Student: The target is an ASCH domain protein from Actinomycetes, and the binder is a nanobody.

Target sequence: MQTIGFHPDYLEPVRAGTKVTTVRYREDMVVGPAELVFDTQPTIALTGEVTGVRRTRLDELTDADARADGFADRDALIERLRTVHYPDLPDDADVTVVYFRADGPA

Starting nanobody: EVQLVESGGGLVQPGGSLRLSCTTSTSLSNVLMAGWYRQAPGKQRELVASIFSDGNTNYADSMKGRFTISRDNARNTVFLEMNNLTTEDTAVYYCNAYVEPRSGAVKRYWGQGTQVTVSS

Predicted complex (target, then binder):
Amino acid sequence: MQTIGFHPDYLEPVRAGTKVTTVRYREDMVVGPAELVFDTQPTIALTGEVTGVRRTRLDELTDADARADGFADRDALIERLRTVHYPDLPDDADVTVVYFRADGPA
Amino acid sequence: EVQLVESGGGLVQPGGSLRLSCTTSTSLSNVLMAGWYRQAPGKQRELVASIFSDGNTNYADSMKGRFTISRDNARNTVFLEMNNLTTEDTAVYYCNAYVEPRSGAVKRYWGQGTQVTVSS
Repeated sequence: MQTIGFHPDYLEPVRAGTKVTTVRYREDMVVGPAELVFDTQPTIALTGEVTGVRRTRLDELTDADARADGFADRDALIERLRTVHYPDLPDDADVTVVYFRADGPA
Repeated sequence: EVQLVESGGGLVQPGGSLRLSCTTSTSLSNVLMAGWYRQAPGKQRELVASIFSDGNTNYADSMKGRFTISRDNARNTVFLEMNNLTTEDTAVYYCNAYVEPRSGAVKRYWGQGTQVTVSS
């Protein structure tokens, strides 16, 4: 079963249902069961499912994509990606928008 | 409130084909991703296929090559074409959609399901 790793900041949004996607760079995901693992102290894991995988370019992400990821707009999402996850992320980077469902209260 | 209405289910013989439809009460331009799930008696609901607004698709491995998901924006409808059906495909089929609201978070909606029965 595949694992989706998350920064601790994303636990609350994922549980609340306000973050339903994650944008990945140079990571492969497939539809099907997944374990959602948060780098909290201690580590928290939720069961879930990858419900869709969309391969696209960073410069083609939209405000709607950002809101699905839990951010106000495209600029906020890209800033977070570059400051926290991928410092040298090119504008034309191939990225994957991973849609998922976390098991538990909606 | 977005409504999803499935149709096109029914009784079919093994080896047959069916096309399911899921009509949305909102424009498909508001749907980031739609998908079909199924639930057989005594089993968990499982993903069959998903389709994005840009036409990209995903299929569960067990459905690969027999099922096709598509969308028709003019009709606000998502289709699942099922070929070479077997008794193991007997299930209730559900439509699901990730819909962008005017404000706030993207929301997920489910249809009520349509029964597909494959029996000789």

Where is the site?

Tutor: It spans target strand residues 49–55 and 99–101, a helical patch around Ala64 and Arg67, and loop residues Val20 and Val31. Numbering is sequential along each chain, without an antibody scheme. Every structure and outcome here reflects a computed view of the interface, not a measurement. Each round edits the incumbent, the best design so far.

Student: What does F52L do in CDR2?

Tutor: It is strongly disfavored by the calculation. Binder Phe52 lies against target Gly52, Val53, Arg54 and Tyr99, whereas the leucine variant cannot be placed reliably. Leucine is also hydrophobic, so the ring's size or flatness may matter.

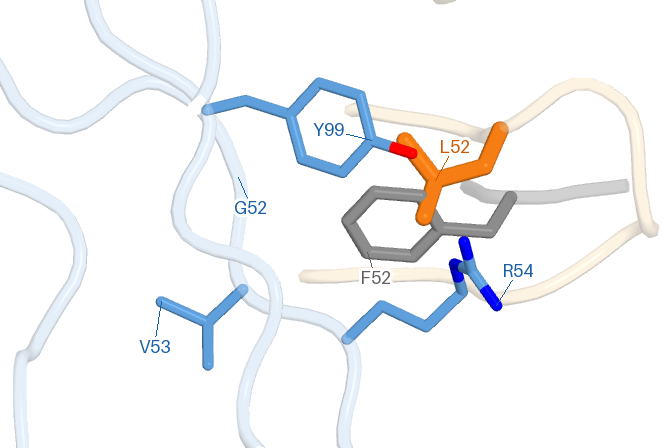
F52L is shown with the old side chain gray, the new one orange, and target Gly52, Val53, Arg54 and Tyr99 blue. Each close-up shows one of several predicted models, with close polar atoms joined by dashes; the description keeps to bonds found in a majority of the models.

Student: And F52R?

Tutor: The calculation strongly disfavors this too, finding no dependable binding arrangement. Arginine removes the ring and would bring positive charge near target Arg54, and either could hurt.

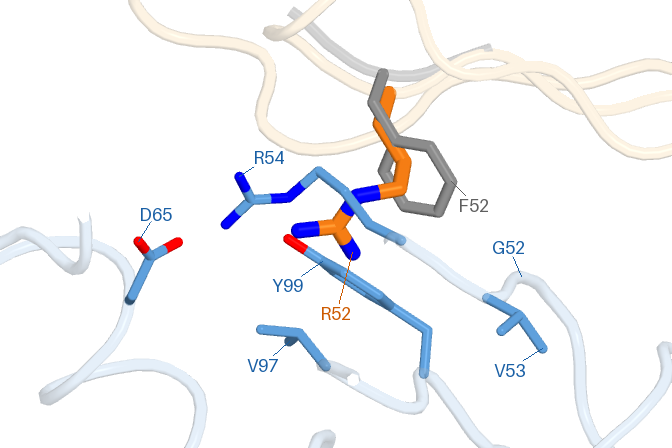
F52R is overlaid on the earlier pose near target Arg54, Asp65, Val97 and Tyr99.

Student: What about L32F/S103G?

Tutor: The pair is heavily disfavored. In the incumbent, CDR1 Leu32 touches target Tyr99, while CDR3 Ser103 has no consistent partner. The variant's placement is uncertain, and I cannot separate added bulk from added loop flexibility.

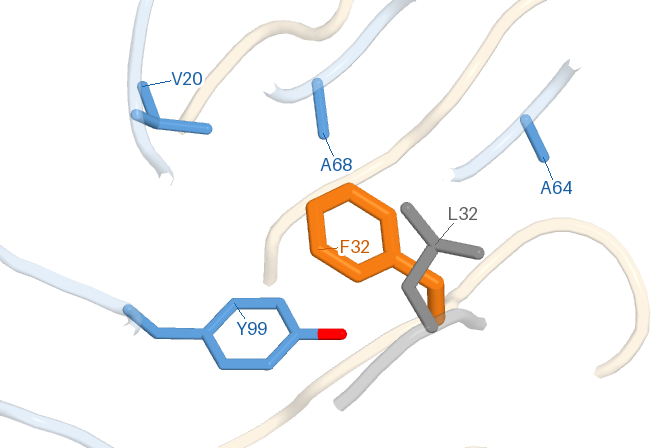
L32F is shown with target Val20, Ala64, Ala68 and Tyr99.

Student: How does L32R/Y98S fare?

Tutor: It is disfavored by a wide margin, with no settled pose. Binder Tyr98, in CDR3, rests on target Val20 and Tyr99 and hydrogen-bonds to Thr51. Serine probably cannot fill that space, though the charge replacing binder Leu32 could also be responsible.

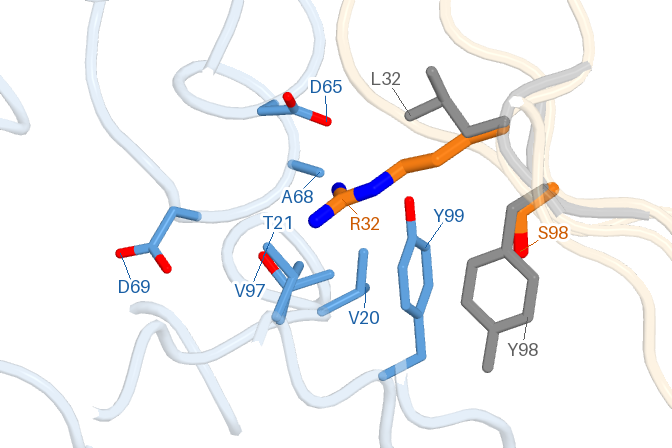
L32R/Y98S is overlaid on the earlier pose near target Val20, Asp65, Asp69 and Tyr99.

Student: What happens with F52T/D54S?

Tutor: The calculation strongly disfavors it and cannot position the nanobody confidently. Binder Asp54 only grazes target Arg54, so losing the Phe52 ring is the likelier cause, although this round changes both.

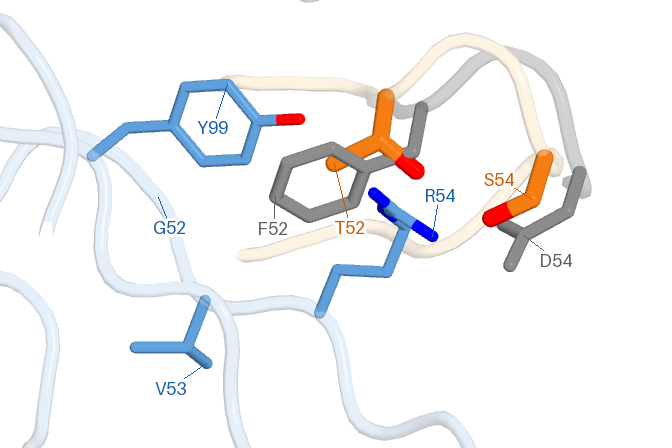
F52T/D54S is shown beside target Gly52, Val53, Arg54 and Tyr99.

Student: And L32F/Y98K?

Tutor: This is heavily disfavored, without a trustworthy pose. Both original residues touch target Tyr99. Lysine may be a poor substitute for an aromatic surface, but L32F also appears in another disfavored pair, so the cause stays open.

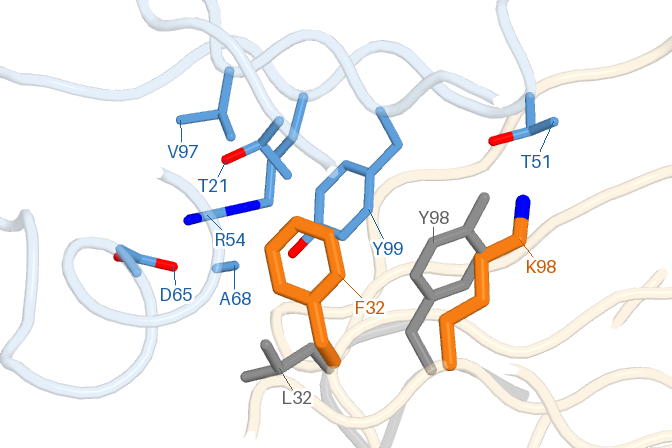
L32F/Y98K is overlaid on the earlier pose near target Thr51, Asp65 and Tyr99.

Student: What does P101L do in CDR3?

Tutor: It is favored by the calculation and joins the incumbent. Neither proline nor leucine holds a steady contact with the target, so contacts do not explain the gain. Releasing proline's backbone constraint might help the loop settle.

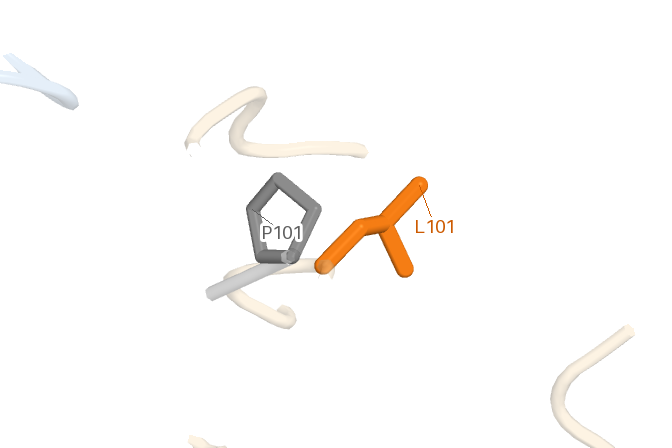
P101L is shown with no target residue close enough to draw.

Student: How about G104N?

Tutor: The calculation is about indifferent, so the incumbent keeps Gly104. This CDR3 glycine just brushes target Arg67, while asparagine packs against it. An extra contact need not improve a design.

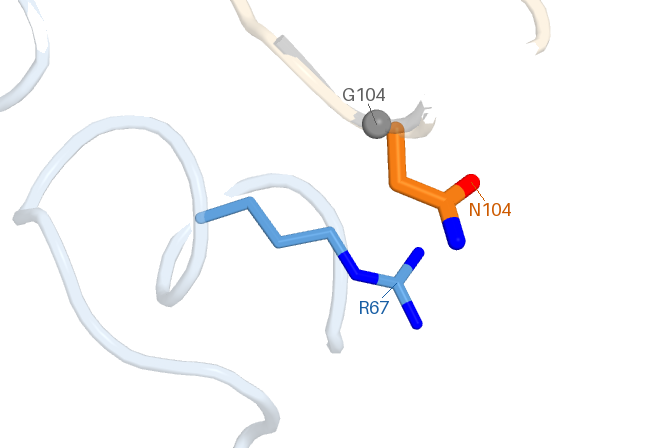
G104N is shown beside target Arg67.

Student: What comes of M33D/Y98W?

Tutor: It is strongly disfavored, and no reliable complex emerges. CDR1 Met33 covers target Thr51, Gly52 and Tyr99, and binder Tyr98 now also hydrogen-bonds to the backbone of target Phe100. Burying aspartate's charge or fitting in a larger ring could each be costly.

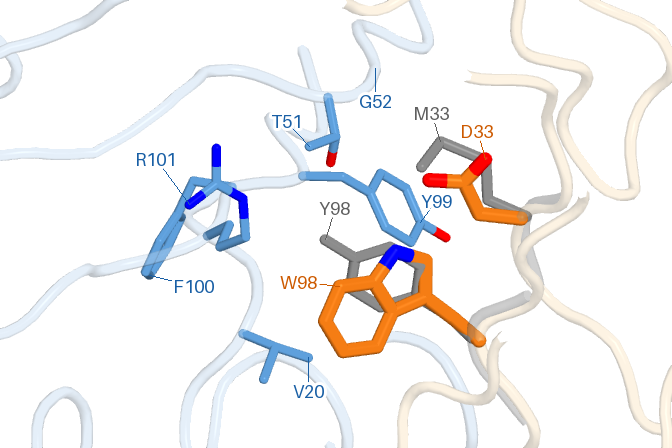
M33D/Y98W is overlaid on the earlier pose near target Thr51, Gly52, Tyr99 and Phe100.

Student: And M33F/Y98F?

Tutor: The calculation disfavors it sharply, leaving the pose unresolved. A rigid ring may fit poorly where methionine bends over the target strands, and Y98F removes the hydroxyl available to target Thr51 and Phe100. Neither effect is isolated here.

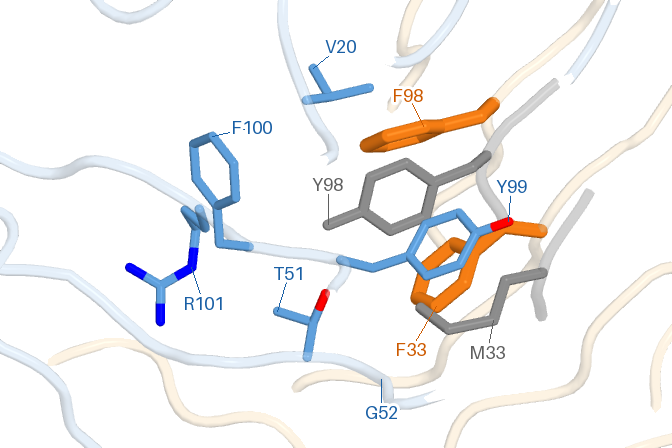
M33F/Y98F is shown with target Val20, Thr51, Tyr99 and Phe100.

Student: What about E100Y/R108E in CDR3?

Tutor: This pair is favored, and both edits carry forward. Binder Arg108 sits against the like charge of target Arg101, whereas Glu108 forms a salt bridge with it. Binder Tyr100 gives up glutamate's salt bridge to target Arg67 but lies against both Arg67 and Ala64.

Binder Tyr37 and Tyr98 also gain hydrogen bonds to target Arg101, and the binder's Gly104 backbone gains one to target Arg67. Binder Leu32 leaves target Tyr99, Met33 leaves target Gly52, and Tyr98 loses its bond to target Thr51. Turning repulsion into attraction plausibly helps, but neither edit can take sole credit.

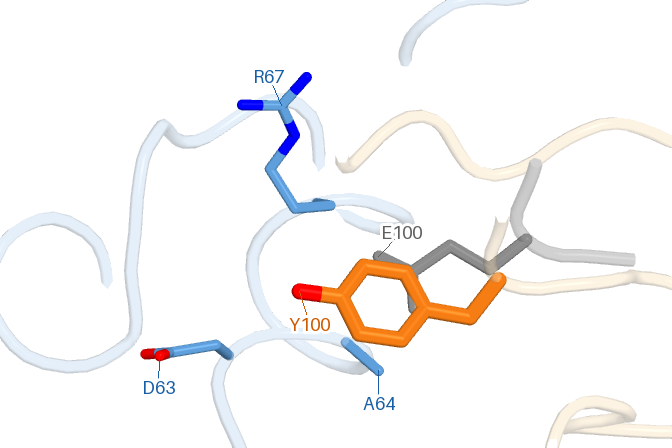
E100Y is shown with target Asp63, Ala64 and Arg67.

Student: How does L32E/N58D compare?

Tutor: It is strongly disfavored by the calculation. Binder Leu32 now rests on target Ala64; glutamate instead forms a salt bridge with target Arg54 and a hydrogen bond with Tyr99. In CDR2, Asp58 keeps asparagine's contacts with target Val31 and the Val53 backbone but loses Gly52. Meanwhile, binder Asp54 loses its own salt bridge to target Arg54, and binder Tyr37 and Tyr98 lose packing. The added acids may compete with an existing charge pair.

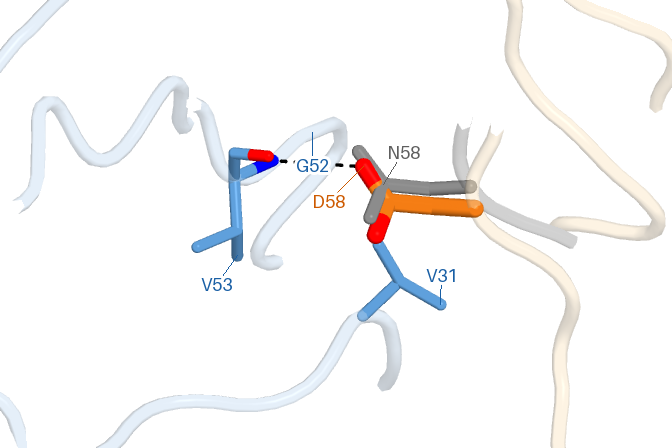
N58D is shown with target Val31, Gly52 and Val53.

Student: What does F52N do?

Tutor: The calculation heavily disfavors it and gives no convincing placement. Small, polar asparagine presumably cannot reproduce the ring's coverage from target Gly52 to Tyr99, an explanation consistent with the other replacements, which all lack that ring.

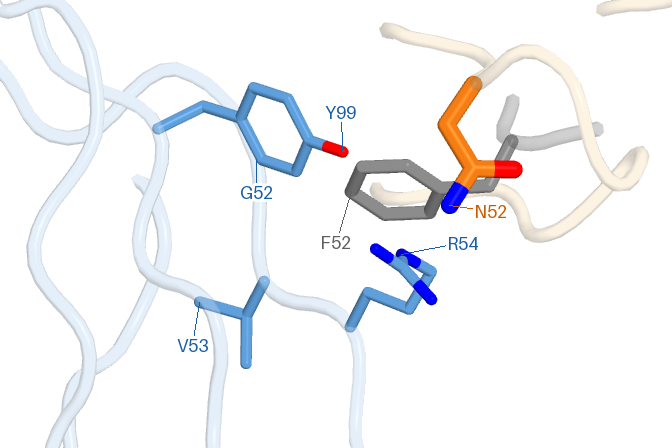
F52N is shown beside target Gly52, Val53, Arg54 and Tyr99.

Student: And Y59T/Y98F?

Tutor: That combination is strongly disfavored. CDR2 Tyr59 skims target Val31, while threonine has no lasting contact. Binder Phe98 moves onto target Thr51, giving up tyrosine's contacts with Val20, Tyr99 and Arg101, and binder Tyr37 loses target Thr51 and Arg101. Packing gained elsewhere apparently does not compensate.

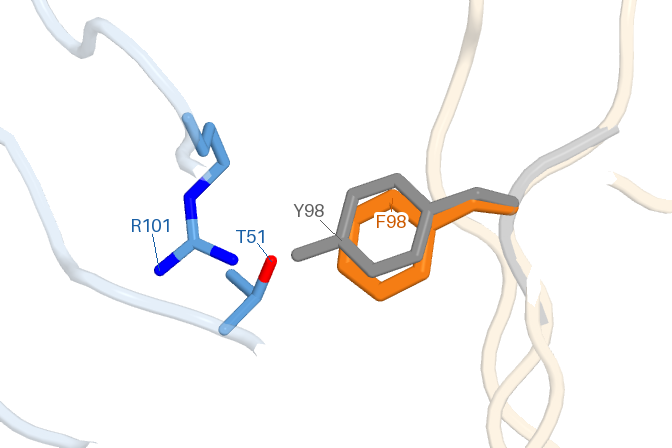
Y98F is shown near target Thr51 and Arg101, with the old binder laid onto the new pose.

Student: How about E108D?

Tutor: It is disfavored by the calculation. Aspartate keeps the charge but loses the salt bridge to target Arg101, and binder Tyr37 and Tyr98 lose their hydrogen bonds to that arginine. Glutamate's extra reach probably holds it where the tyrosines can meet it.

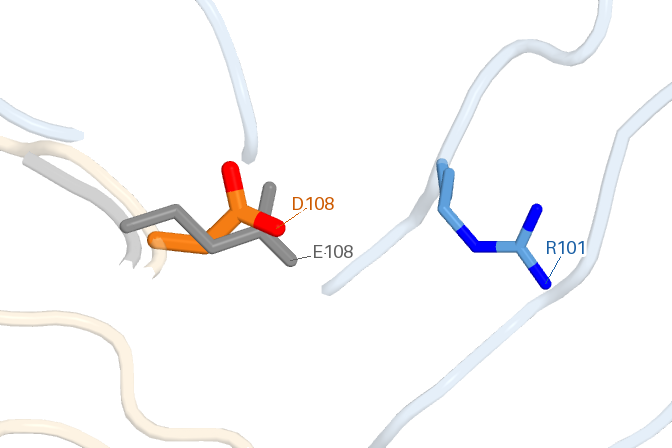
E108D is shown with target Arg101.

Student: What happens with L32Q?

Tutor: It is disfavored by a large margin. Glutamine keeps leucine's contact with target Ala64 and adds hydrogen bonds to that residue's backbone and to target Asp65 and Tyr99. However, binder Tyr37 comes off target Thr51, and binder Tyr98 loses its bond to target Arg101. The new bonds may not repay those losses and the cost of stripping water from an amide.

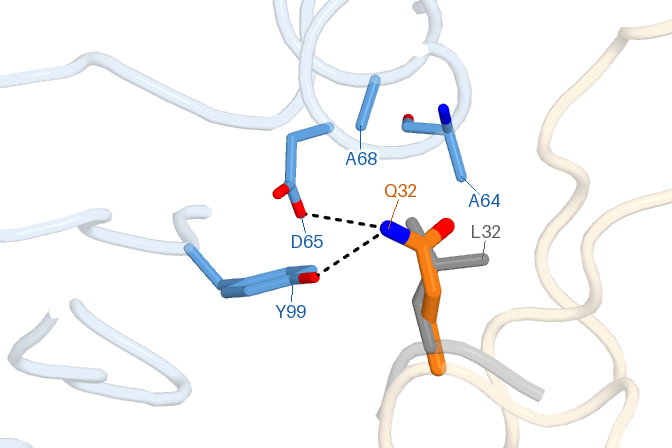
L32Q is shown with target Ala64, Asp65, Ala68 and Tyr99.

Student: And Y98F alone?

Tutor: The calculation disfavors it. The ring still meets target Val20 and Tyr99 but cannot hydrogen-bond to Arg101. In the framework, Tyr37 loses its packing on target Thr51, and Trp110 on target Arg101, so the hydroxyl seems to help organize its neighbors. The drop is smaller than with Y59T/Y98F, suggesting that Y59T adds a cost in that pair.

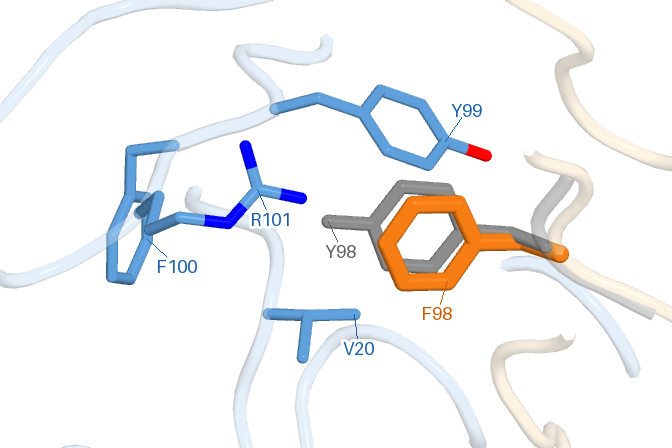
Y98F is shown with target Val20, Tyr99, Phe100 and Arg101.

Student: What does N56Q do in CDR2?

Tutor: It is favored by the calculation and enters the incumbent. Asparagine hardly reaches target Arg54 and Arg55, whereas glutamine lies along Arg54 and hydrogen-bonds to the Arg55 backbone. Binder Asp54 also gains packing against target Arg54. The extra methylene probably brings the same amide within reach.

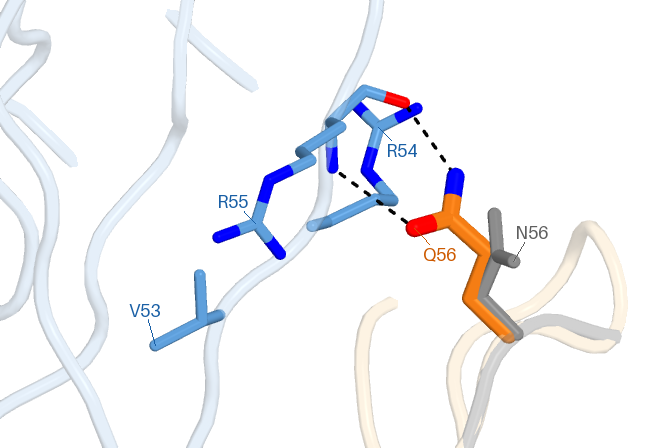
N56Q is shown with target Val53, Arg54 and Arg55.

Student: Where does that leave the design?

Tutor: The overall best carries N56Q/E100Y/P101L/R108E. It is strongly favored over the start, and its interface is predicted with confidence.

Final sequence: EVQLVESGGGLVQPGGSLRLSCTTSTSLSNVLMAGWYRQAPGKQRELVASIFSDGQTNYADSMKGRFTISRDNARNTVFLEMNNLTTEDTAVYYCNAYVYLRSGAVKEYWGQGTQVTVSS

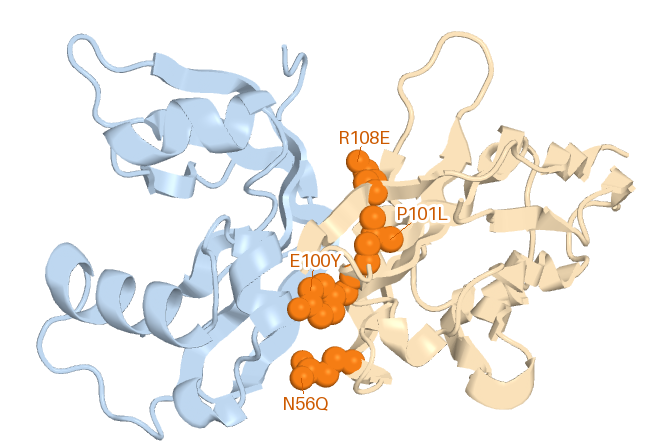
The whole final complex shows the target in pale blue and the binder in pale orange, with the side chains of N56Q/E100Y/P101L/R108E as orange spheres.

Student: What does this target want from a binder?

Tutor: The predictions favor hydrophobic and aromatic cover for its strands: binder Phe52, Met33 and Tyr98 around target Tyr99, with framework Leu47 on target Val31 and Thr51. Polar binder residues Ser50, Gln56 and Asn58 hydrogen-bond to the target backbone.

They also favor acids that reach the target's arginines: binder Asp54 for Arg54, and binder Glu108 for Arg101, supported by framework Tyr37 and Trp110. Against the target helix, the best design places Leu32, Tyr100, Val106 and the Gly104 backbone, while leucine is preferred to proline at binder position 101.

The predictions argue against losing the binder's Phe52 ring or Tyr98 hydroxyl, shortening Glu108, or making Leu32 polar, even when the replacement offers new hydrogen bonds.